# Mutating a nanobody against a cupin domain-containing protein

The target is a cupin domain-containing protein from Cytophagales.

Target sequence: MNMPLHIEERALYQNDLFKVVQLAGAERQRLRTRYATGEQFMIVKKGRLIIHLNGTDHELSRGKTLVVPAGQPYGLRAMTSFEVISVMGPSVVTTFADE

Starting nanobody, numbered sequentially along the chain: QVQLVESGGGLVQPGGSLRLSCAASGFTFSKYAMGWFRQDPGKEREFVAALSDKGDYAAYADSVKGRFTISRDNAKNTLYLQMNNPKPEDTAVYYCARFGGSKYGNDEERRTYWGQGTQVTVSS

The predicted pose of the binder on its target:
Amino acid sequence: MNMPLHIEERALYQNDLFKVVQLAGAERQRLRTRYATGEQFMIVKKGRLIIHLNGTDHELSRGKTLVVPAGQPYGLRAMTSFEVISVMGPSVVTTFADE
Amino acid sequence: QVQLVESGGGLVQPGGSLRLSCAASGFTFSKYAMGWFRQDPGKEREFVAALSDKGDYAAYADSVKGRFTISRDNAKNTLYLQMNNPKPEDTAVYYCARFGGSKYGNDEERRTYWGQGTQVTVSS
Repeated sequence: MNMPLHIEERALYQNDLFKVVQLAGAERQRLRTRYATGEQFMIVKKGRLIIHLNGTDHELSRGKTLVVPAGQPYGLRAMTSFEVISVMGPSVVTTFADE
Repeated sequence: QVQLVESGGGLVQPGGSLRLSCAASGFTFSKYAMGWFRQDPGKEREFVAALSDKGDYAAYADSVKGRFTISRDNAKNTLYLQMNNPKPEDTAVYYCARFGGSKYGNDEERRTYWGQGTQVTVSS
């Protein structure tokens, strides 16, 4: 697999009730700080990473979950290569918080 | 040019109500999620509410749930915030915001655009 310069965000599924997005990245990659217009349920599919949310670092590994509230800035830094599944309302968008 | 102009701010009594408006221009309003943020001097901006492009999905900060209602009129290119039962803690400059598009775009299109703000003061 060609490892991109940025964490990849890929739509996996969407219907009228929810959508599913995959975040995937390499060791030491960072997700640009952002927030969403709705709540996101995240589960780690593979790897280890830290999500910085509300001033708290949440270290997550396979099978761990985190709920990211609407409008709260969060960032991600990968400790290993990783895959995260994020489930949200179908009209939820993310927007960059710091630029 | 994206322009967001807030109005309707002012002094309000606790237990009263106030409605903020945001007039939008320079983009196709009905294609974008919109929201409200607020800021006290010396503090970071705080999320208040967001509303999907079609107006069918709203999210609120816990501190305003049940008291504030976000809405939009896509025919008038206007976003609203109905503030019921305001508290002194709601005193802030309120900013209208346009979120990124309804789909992931390039990095520049995923930026938040801000209005100039309108002051709301809730007397104690």

All structures and mutation effects here were computed, and none was measured in an experiment.

## Trial 1: F99V/R111Y

F99V/R111Y, both in the binder's CDR3, ranked far lower than the starting sequence. F99 had rested against target Y35, T37 and T95, while R111 lay against target E99 and hydrogen-bonded to its backbone. Valine covers less surface and tyrosine removes a positive charge, so either could have mattered. The variant had no reliable modelled placement.

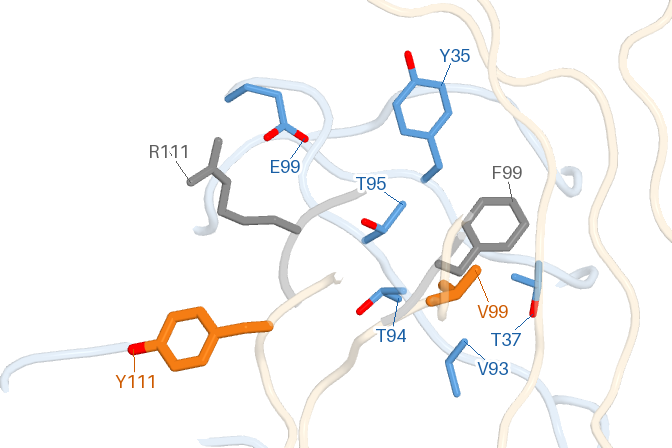
F99V/R111Y near target Y35, T37, T95 and E99, with old side chains gray, new ones orange and target residues blue. In every panel, a dashed line is a polar contact in that particular model; some don't hold up in repeat predictions, and the text doesn't count them.

## Trial 2: G100Y/R110Y

The CDR3 pair G100Y/R110Y was predicted to be very harmful. G100 had grazed target V93 and T95. R110 had formed a salt bridge with target E9 and hydrogen bonds along the T94–F96 strand, despite sitting near the like-charged R34. Crowding at 100 or loss of the arginine might explain why no dependable complex emerged.

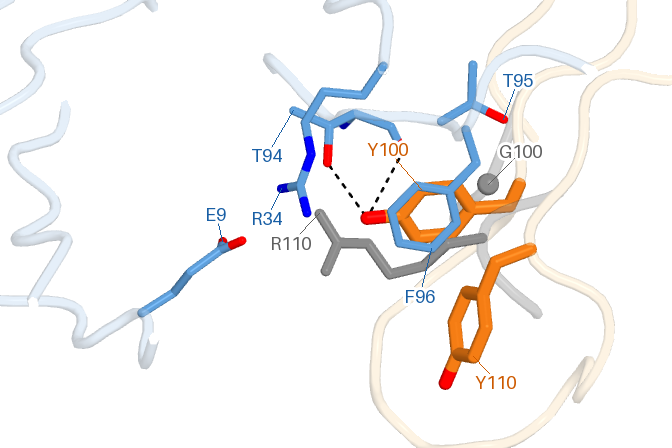
G100Y/R110Y beside target E9, R34 and T94–F96.

## Trial 3: R111K

With R111K, the modelled interaction became much weaker, and the binder's position was uncertain. Lysine keeps the positive charge, so charge alone appears insufficient here. Arginine's broad, flat guanidinium group may have been better suited to lying against target E99 and bonding to its backbone.

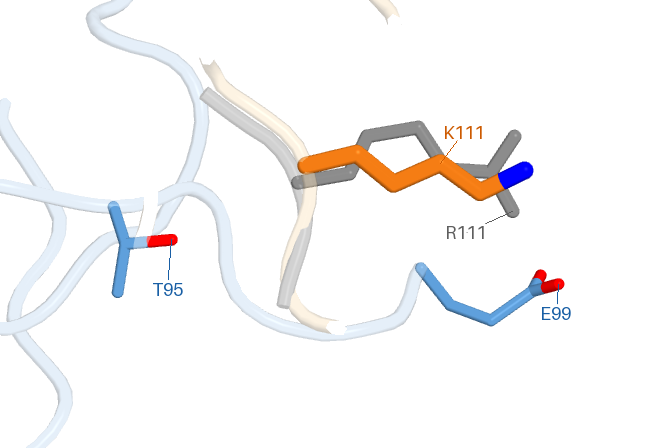
R111K with target T95 and E99.

## Trial 4: Y57L

Y57L, in CDR2, ranked far below the parent sequence and could not be placed with confidence. The tyrosine had leaned on target loop residues G38 and V92. Leucine is also hydrophobic, but may lack the reach and flat face that this contact needed.

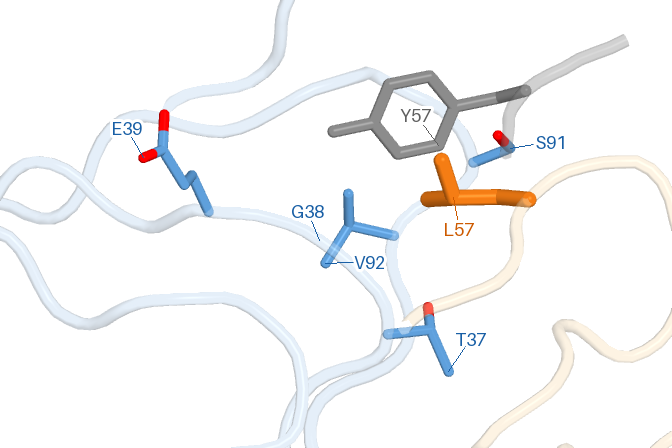
Y57L near target G38 and V92.

## Trial 5: G101T/T112L

G101T/T112L, in CDR3, strengthened the modelled interaction. G101 had made no steady contact, and the new threonine only brushed target V93. T112 had hydrogen-bonded to target Y35 and T95, whereas leucine packed against both.

An aromatic ring and a threonine methyl group offer nonpolar surface, which plausibly suited leucine, although neither mutation was tested alone. Both were carried forward in the new parent sequence.

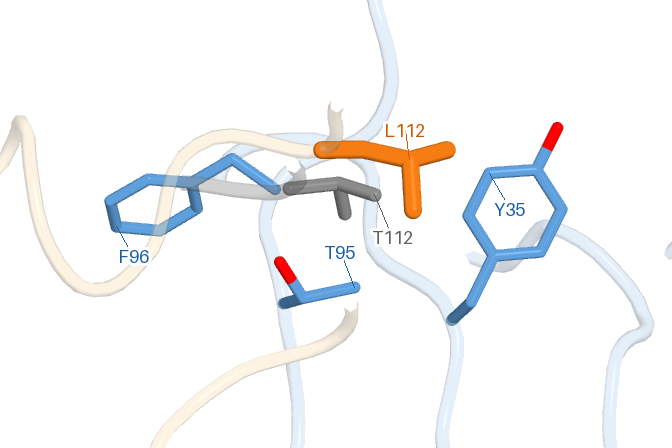
T112L with target Y35, T95 and F96.

## Trial 6: G100Q/L112P

G100Q/L112P was predicted to do considerable harm, leaving no trustworthy model of the complex. Glutamine added a side chain where glycine had skimmed target V93–T95. Proline replaced the leucine lying against target Y35 and T95, and it also restricts the backbone. Either could have distorted CDR3.

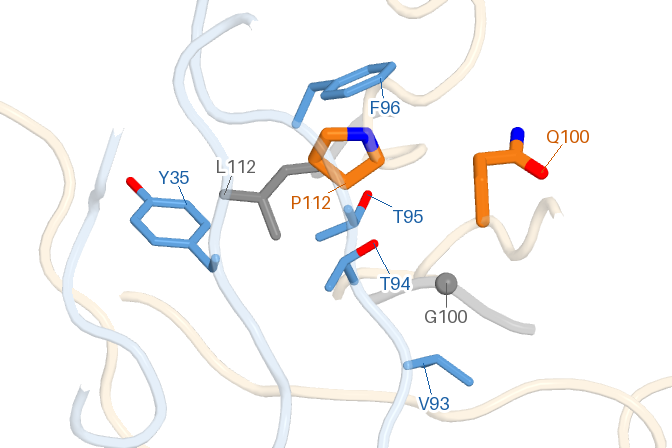
G100Q/L112P near target Y35 and V93–F96.

## Trial 7: G100S/R110W

The ranking fell sharply with G100S/R110W, and the binding geometry was unresolved. Serine is a small addition next to target V93–T95, but it still limits the backbone angles open to glycine. Rigid tryptophan may also have been unable to reproduce R110's hydrogen bonds to target T94–F96.

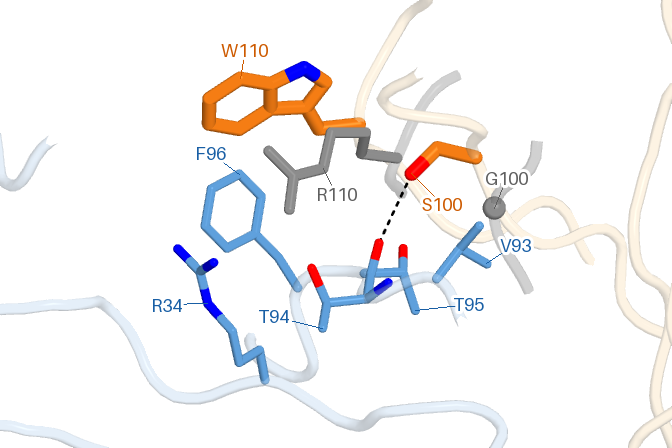
G100S/R110W near target R34 and V93–F96.

## Trial 8: G100L/T101R

G100L/T101R made the modelled interaction far weaker. Both original residues had touched the target only lightly, G100 at V93–T95 and T101 at V93. No convincing arrangement was found with the larger side chains, suggesting that a light contact need not mean spare room.

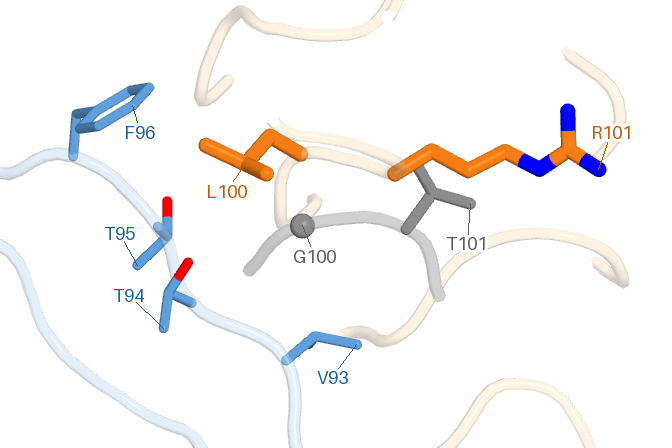
G100L/T101R alongside target V93–F96.

## Trial 9: F99W

F99W ranked lower than the parent sequence. Tryptophan kept phenylalanine's contacts with target Y35, T37 and T95 and also reached A36, while binder D107 gained packing against target F96. These contacts do not explain the decline, though the larger ring may have fitted less comfortably.

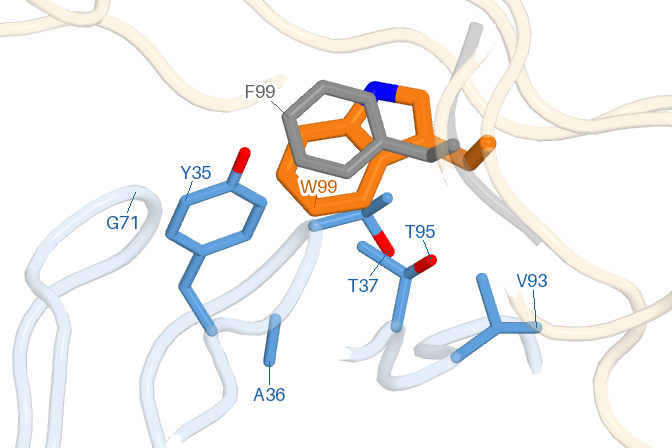
F99W among target Y35, A36, T37 and T95.

## Trial 10: K103Y

K103Y, in CDR3, was predicted to be helpful. The lysine had made no lasting contact. Tyrosine packed against target V21, Q40, M88 and T94, hydrogen-bonded to Q40, and made a backbone hydrogen bond to T94. Its ring and hydroxyl seem well matched to a patch combining hydrophobic side chains with a polar amide.

Elsewhere in the loop, binder S102 gained a backbone-to-backbone hydrogen bond with target T94, Y104 bonded to the backbone of target A11, and D107 settled against target F96. The tyrosine may therefore have helped seat its neighbours. K103Y joined G101T/T112L in the parent sequence.

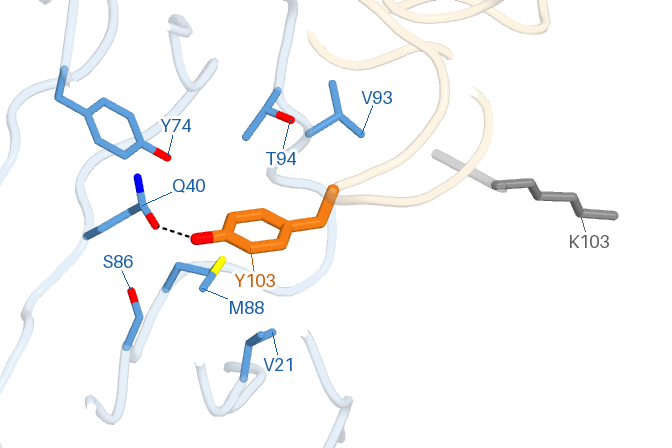
K103Y with target V21, Q40, M88 and T94, the old binder overlaid on the new pose.

## Trial 11: Y103N

Y103N weakened the modelled interaction. Asparagine merely grazed target V93, giving up tyrosine's contacts with V21, Q40, M88 and T94. Binder S102 lost its bond to target T94, and D107 its packing on target F96. A short polar group apparently could not replace the ring.

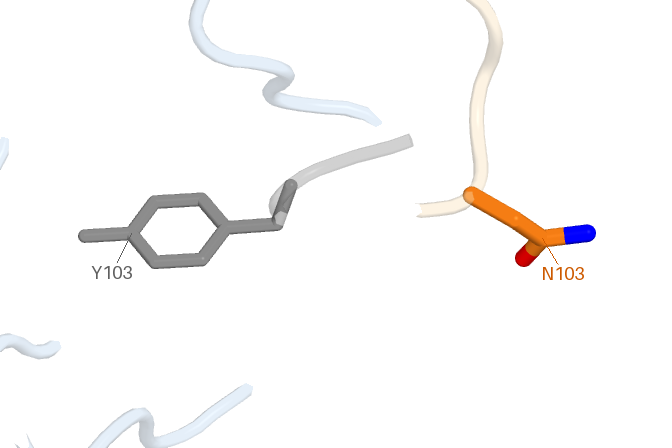
Y103N, with the old binder overlaid on the new pose and no target residue within drawing range.

## Trial 12: G100Y/R110V

G100Y/R110V ranked far lower and gave no credible placement. In the parent sequence, G100 now made a backbone hydrogen bond to target T95, while R110 packed against and bonded to target T94 and F96. Tyrosine could have crowded this close approach, and valine lacks arginine's length and polar tip, but the effects cannot be separated.

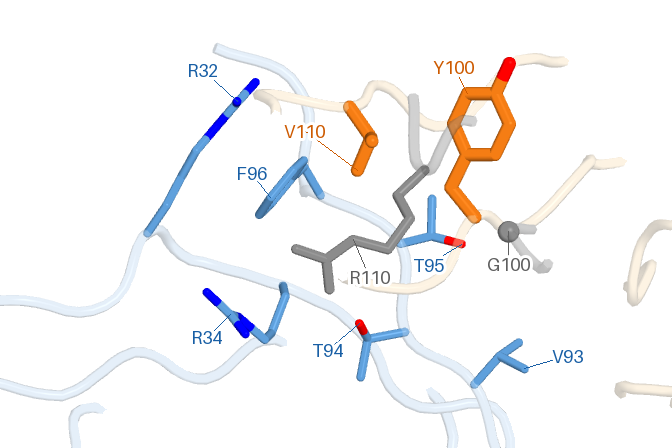
G100Y/R110V near target R34 and V93–F96, overlaid on the parent's pose.

## Trial 13: S102K/D107I

The prediction for S102K/D107I was a harmful one. K102 retained serine's backbone bond with target T94, and I107 lay against target F96 as aspartate had, so the contacts leave the result unexplained. One possibility is that removing a negative charge and adding a positive one was unfavorable with target R32 near position 107.

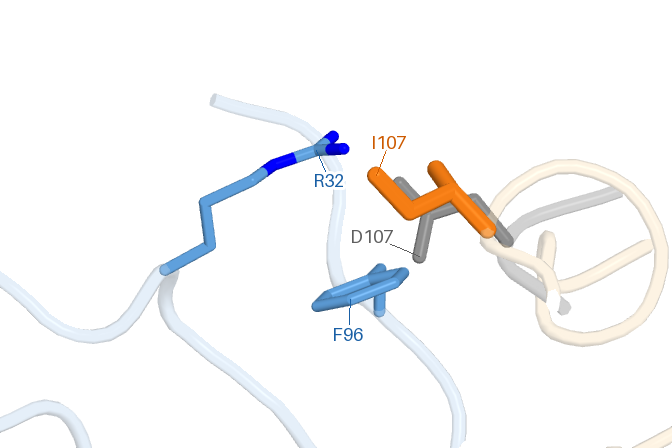
D107I beside target R32 and F96.

## Trial 14: F99K/Y104K

After F99K/Y104K, the modelled interaction was much weaker, with no well-defined pose. F99 had covered target T37 and T95, while Y104 lay against target E9 and bonded to the A11 backbone. Lysine might in principle pair with E9, but these flexible, charged chains probably substituted poorly for one or both rings.

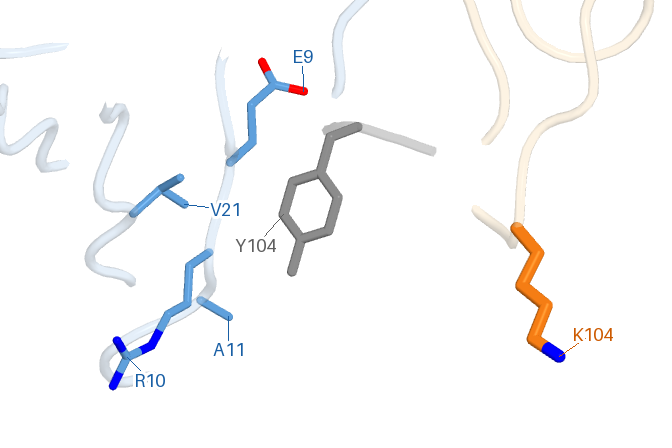
Y104K near target E9, A11 and V21, overlaid on the parent's pose.

## Trial 15: Y103D

Y103D was predicted to be strongly harmful. Aspartate held no steady contact with the target, and binder S102 and Y104 lost their hydrogen bonds to target T94 and A11. A short, charged side chain is costly to strip of water and seems poorly suited to the surface around target V21 and M88.

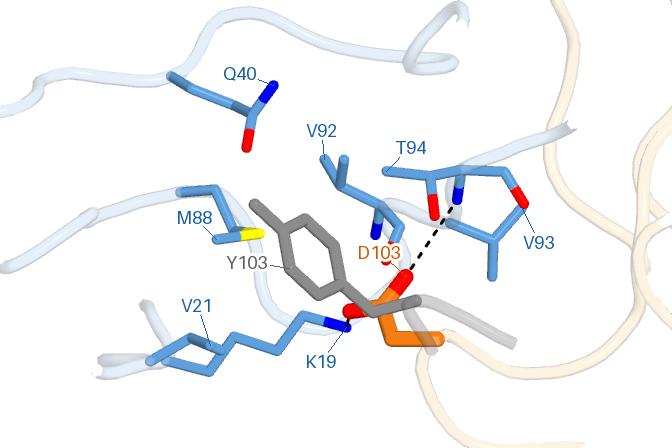
Y103D near target V21, Q40, M88 and T94.

## Trial 16: F99L/Y103E

F99L/Y103E ranked well below the parent sequence, a large drop. Leucine preserved the contacts with target T37 and T95. Glutamate formed a salt bridge with target K19, but tyrosine's contacts disappeared, as did binder S102's bond to target T94. The earlier results at 103 make the missing ring a likely cause, although F99L may have contributed.

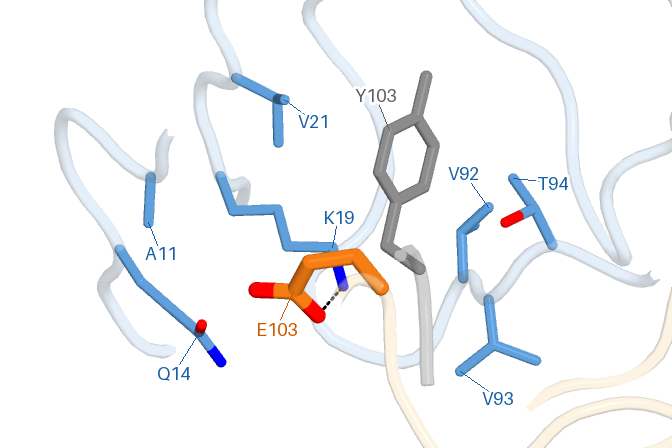
Y103E with target K19, V21 and T94.

## Trial 17: G100L

G100L alone greatly weakened the modelled interaction and left the binder without a reliable position. Glycine's backbone had bonded to target T95, and a side chain may obstruct that approach or alter the loop's shape. Every earlier pair that replaced G100 also ranked far lower, so those trials say little about the accompanying mutations, including those at R110.

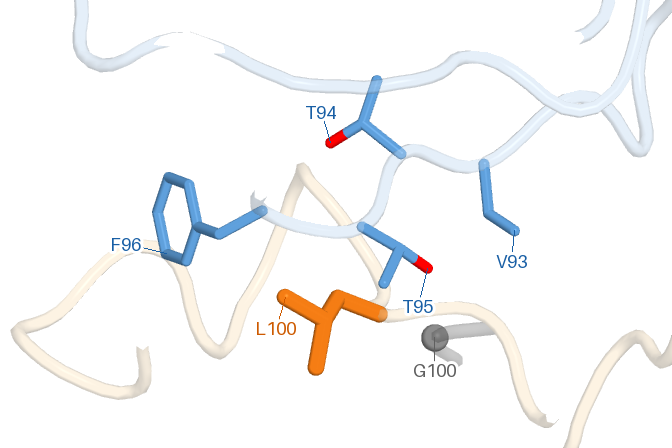
G100L beside target V93–F96, overlaid on the parent's pose.

## Trial 18: S102F/L112I

S102F/L112I was predicted to be highly harmful, and the complex could not be modelled confidently. A bulky ring at 102 could have disturbed the backbone pairing with target T94. Isoleucine branches closer to the backbone than leucine does, which might instead have spoiled the fit against target Y35 and T95.

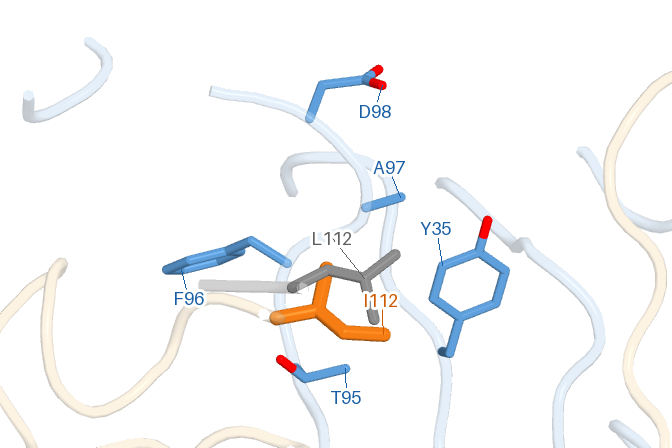
L112I near target Y35, T95 and F96.

## Trial 19: Y103S

Y103S ranked lower. Serine hydrogen-bonded to target K19 and touched V93, but lost tyrosine's contacts with V21, Q40, M88 and T94. Binder Y104 also lost its bond to target A11. Keeping a hydroxyl was apparently not enough without the ring that gave it reach.

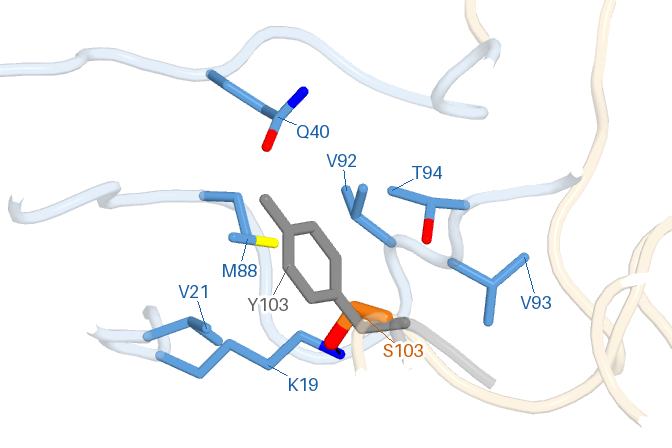
Y103S near target K19, V21, Q40 and V93.

## The final design: G101T/K103Y/T112L

The best design combined the mutations from trials 5 and 10. It ranked far higher than the starting nanobody, and its interface was predicted with confidence.

Final sequence: QVQLVESGGGLVQPGGSLRLSCAASGFTFSKYAMGWFRQDPGKEREFVAALSDKGDYAAYADSVKGRFTISRDNAKNTLYLQMNNPKPEDTAVYYCARFGTSYYGNDEERRLYWGQGTQVTVSS

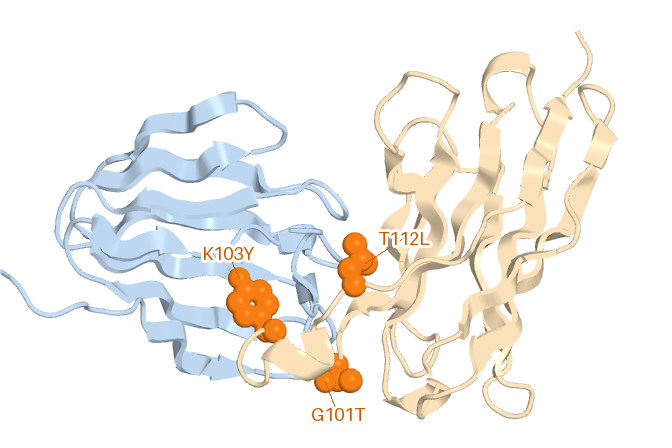
The final complex, with the target pale blue, the binder pale orange and the mutated side chains as orange spheres.

## What this target wants from a binder

The predictions favor a CDR3 lying closely along target T94–F96, held by backbone hydrogen bonds from binder G100, S102, Y103 and R110. Position 100 appears to need glycine. Position 103 favors tyrosine, whose ring covers target V21 and M88 and which hydrogen-bonds to Q40. No other aromatic residue was tried there.

Around this core, the predictions favor phenylalanine over tryptophan at binder 99, against target T37 and T95, and leucine at 112, against target Y35 and T95, though leucine's benefit was seen only together with T101. Binder Y104 meets target E9 and A11, and D107 and R110 meet target F96, but none was mutated alone. Binder F37, F47 and A50 supply untested packing on target Y35, A70/G71 and T37, respectively.

The modelled results argue against adding a side chain at binder 100, or placing small polar or acidic residues at 103, even when they reach target K19. They also advise care with Y57 and R111: neither made a notable contact in the final model, yet Y57L and R111K were each predicted to be very harmful in the starting design.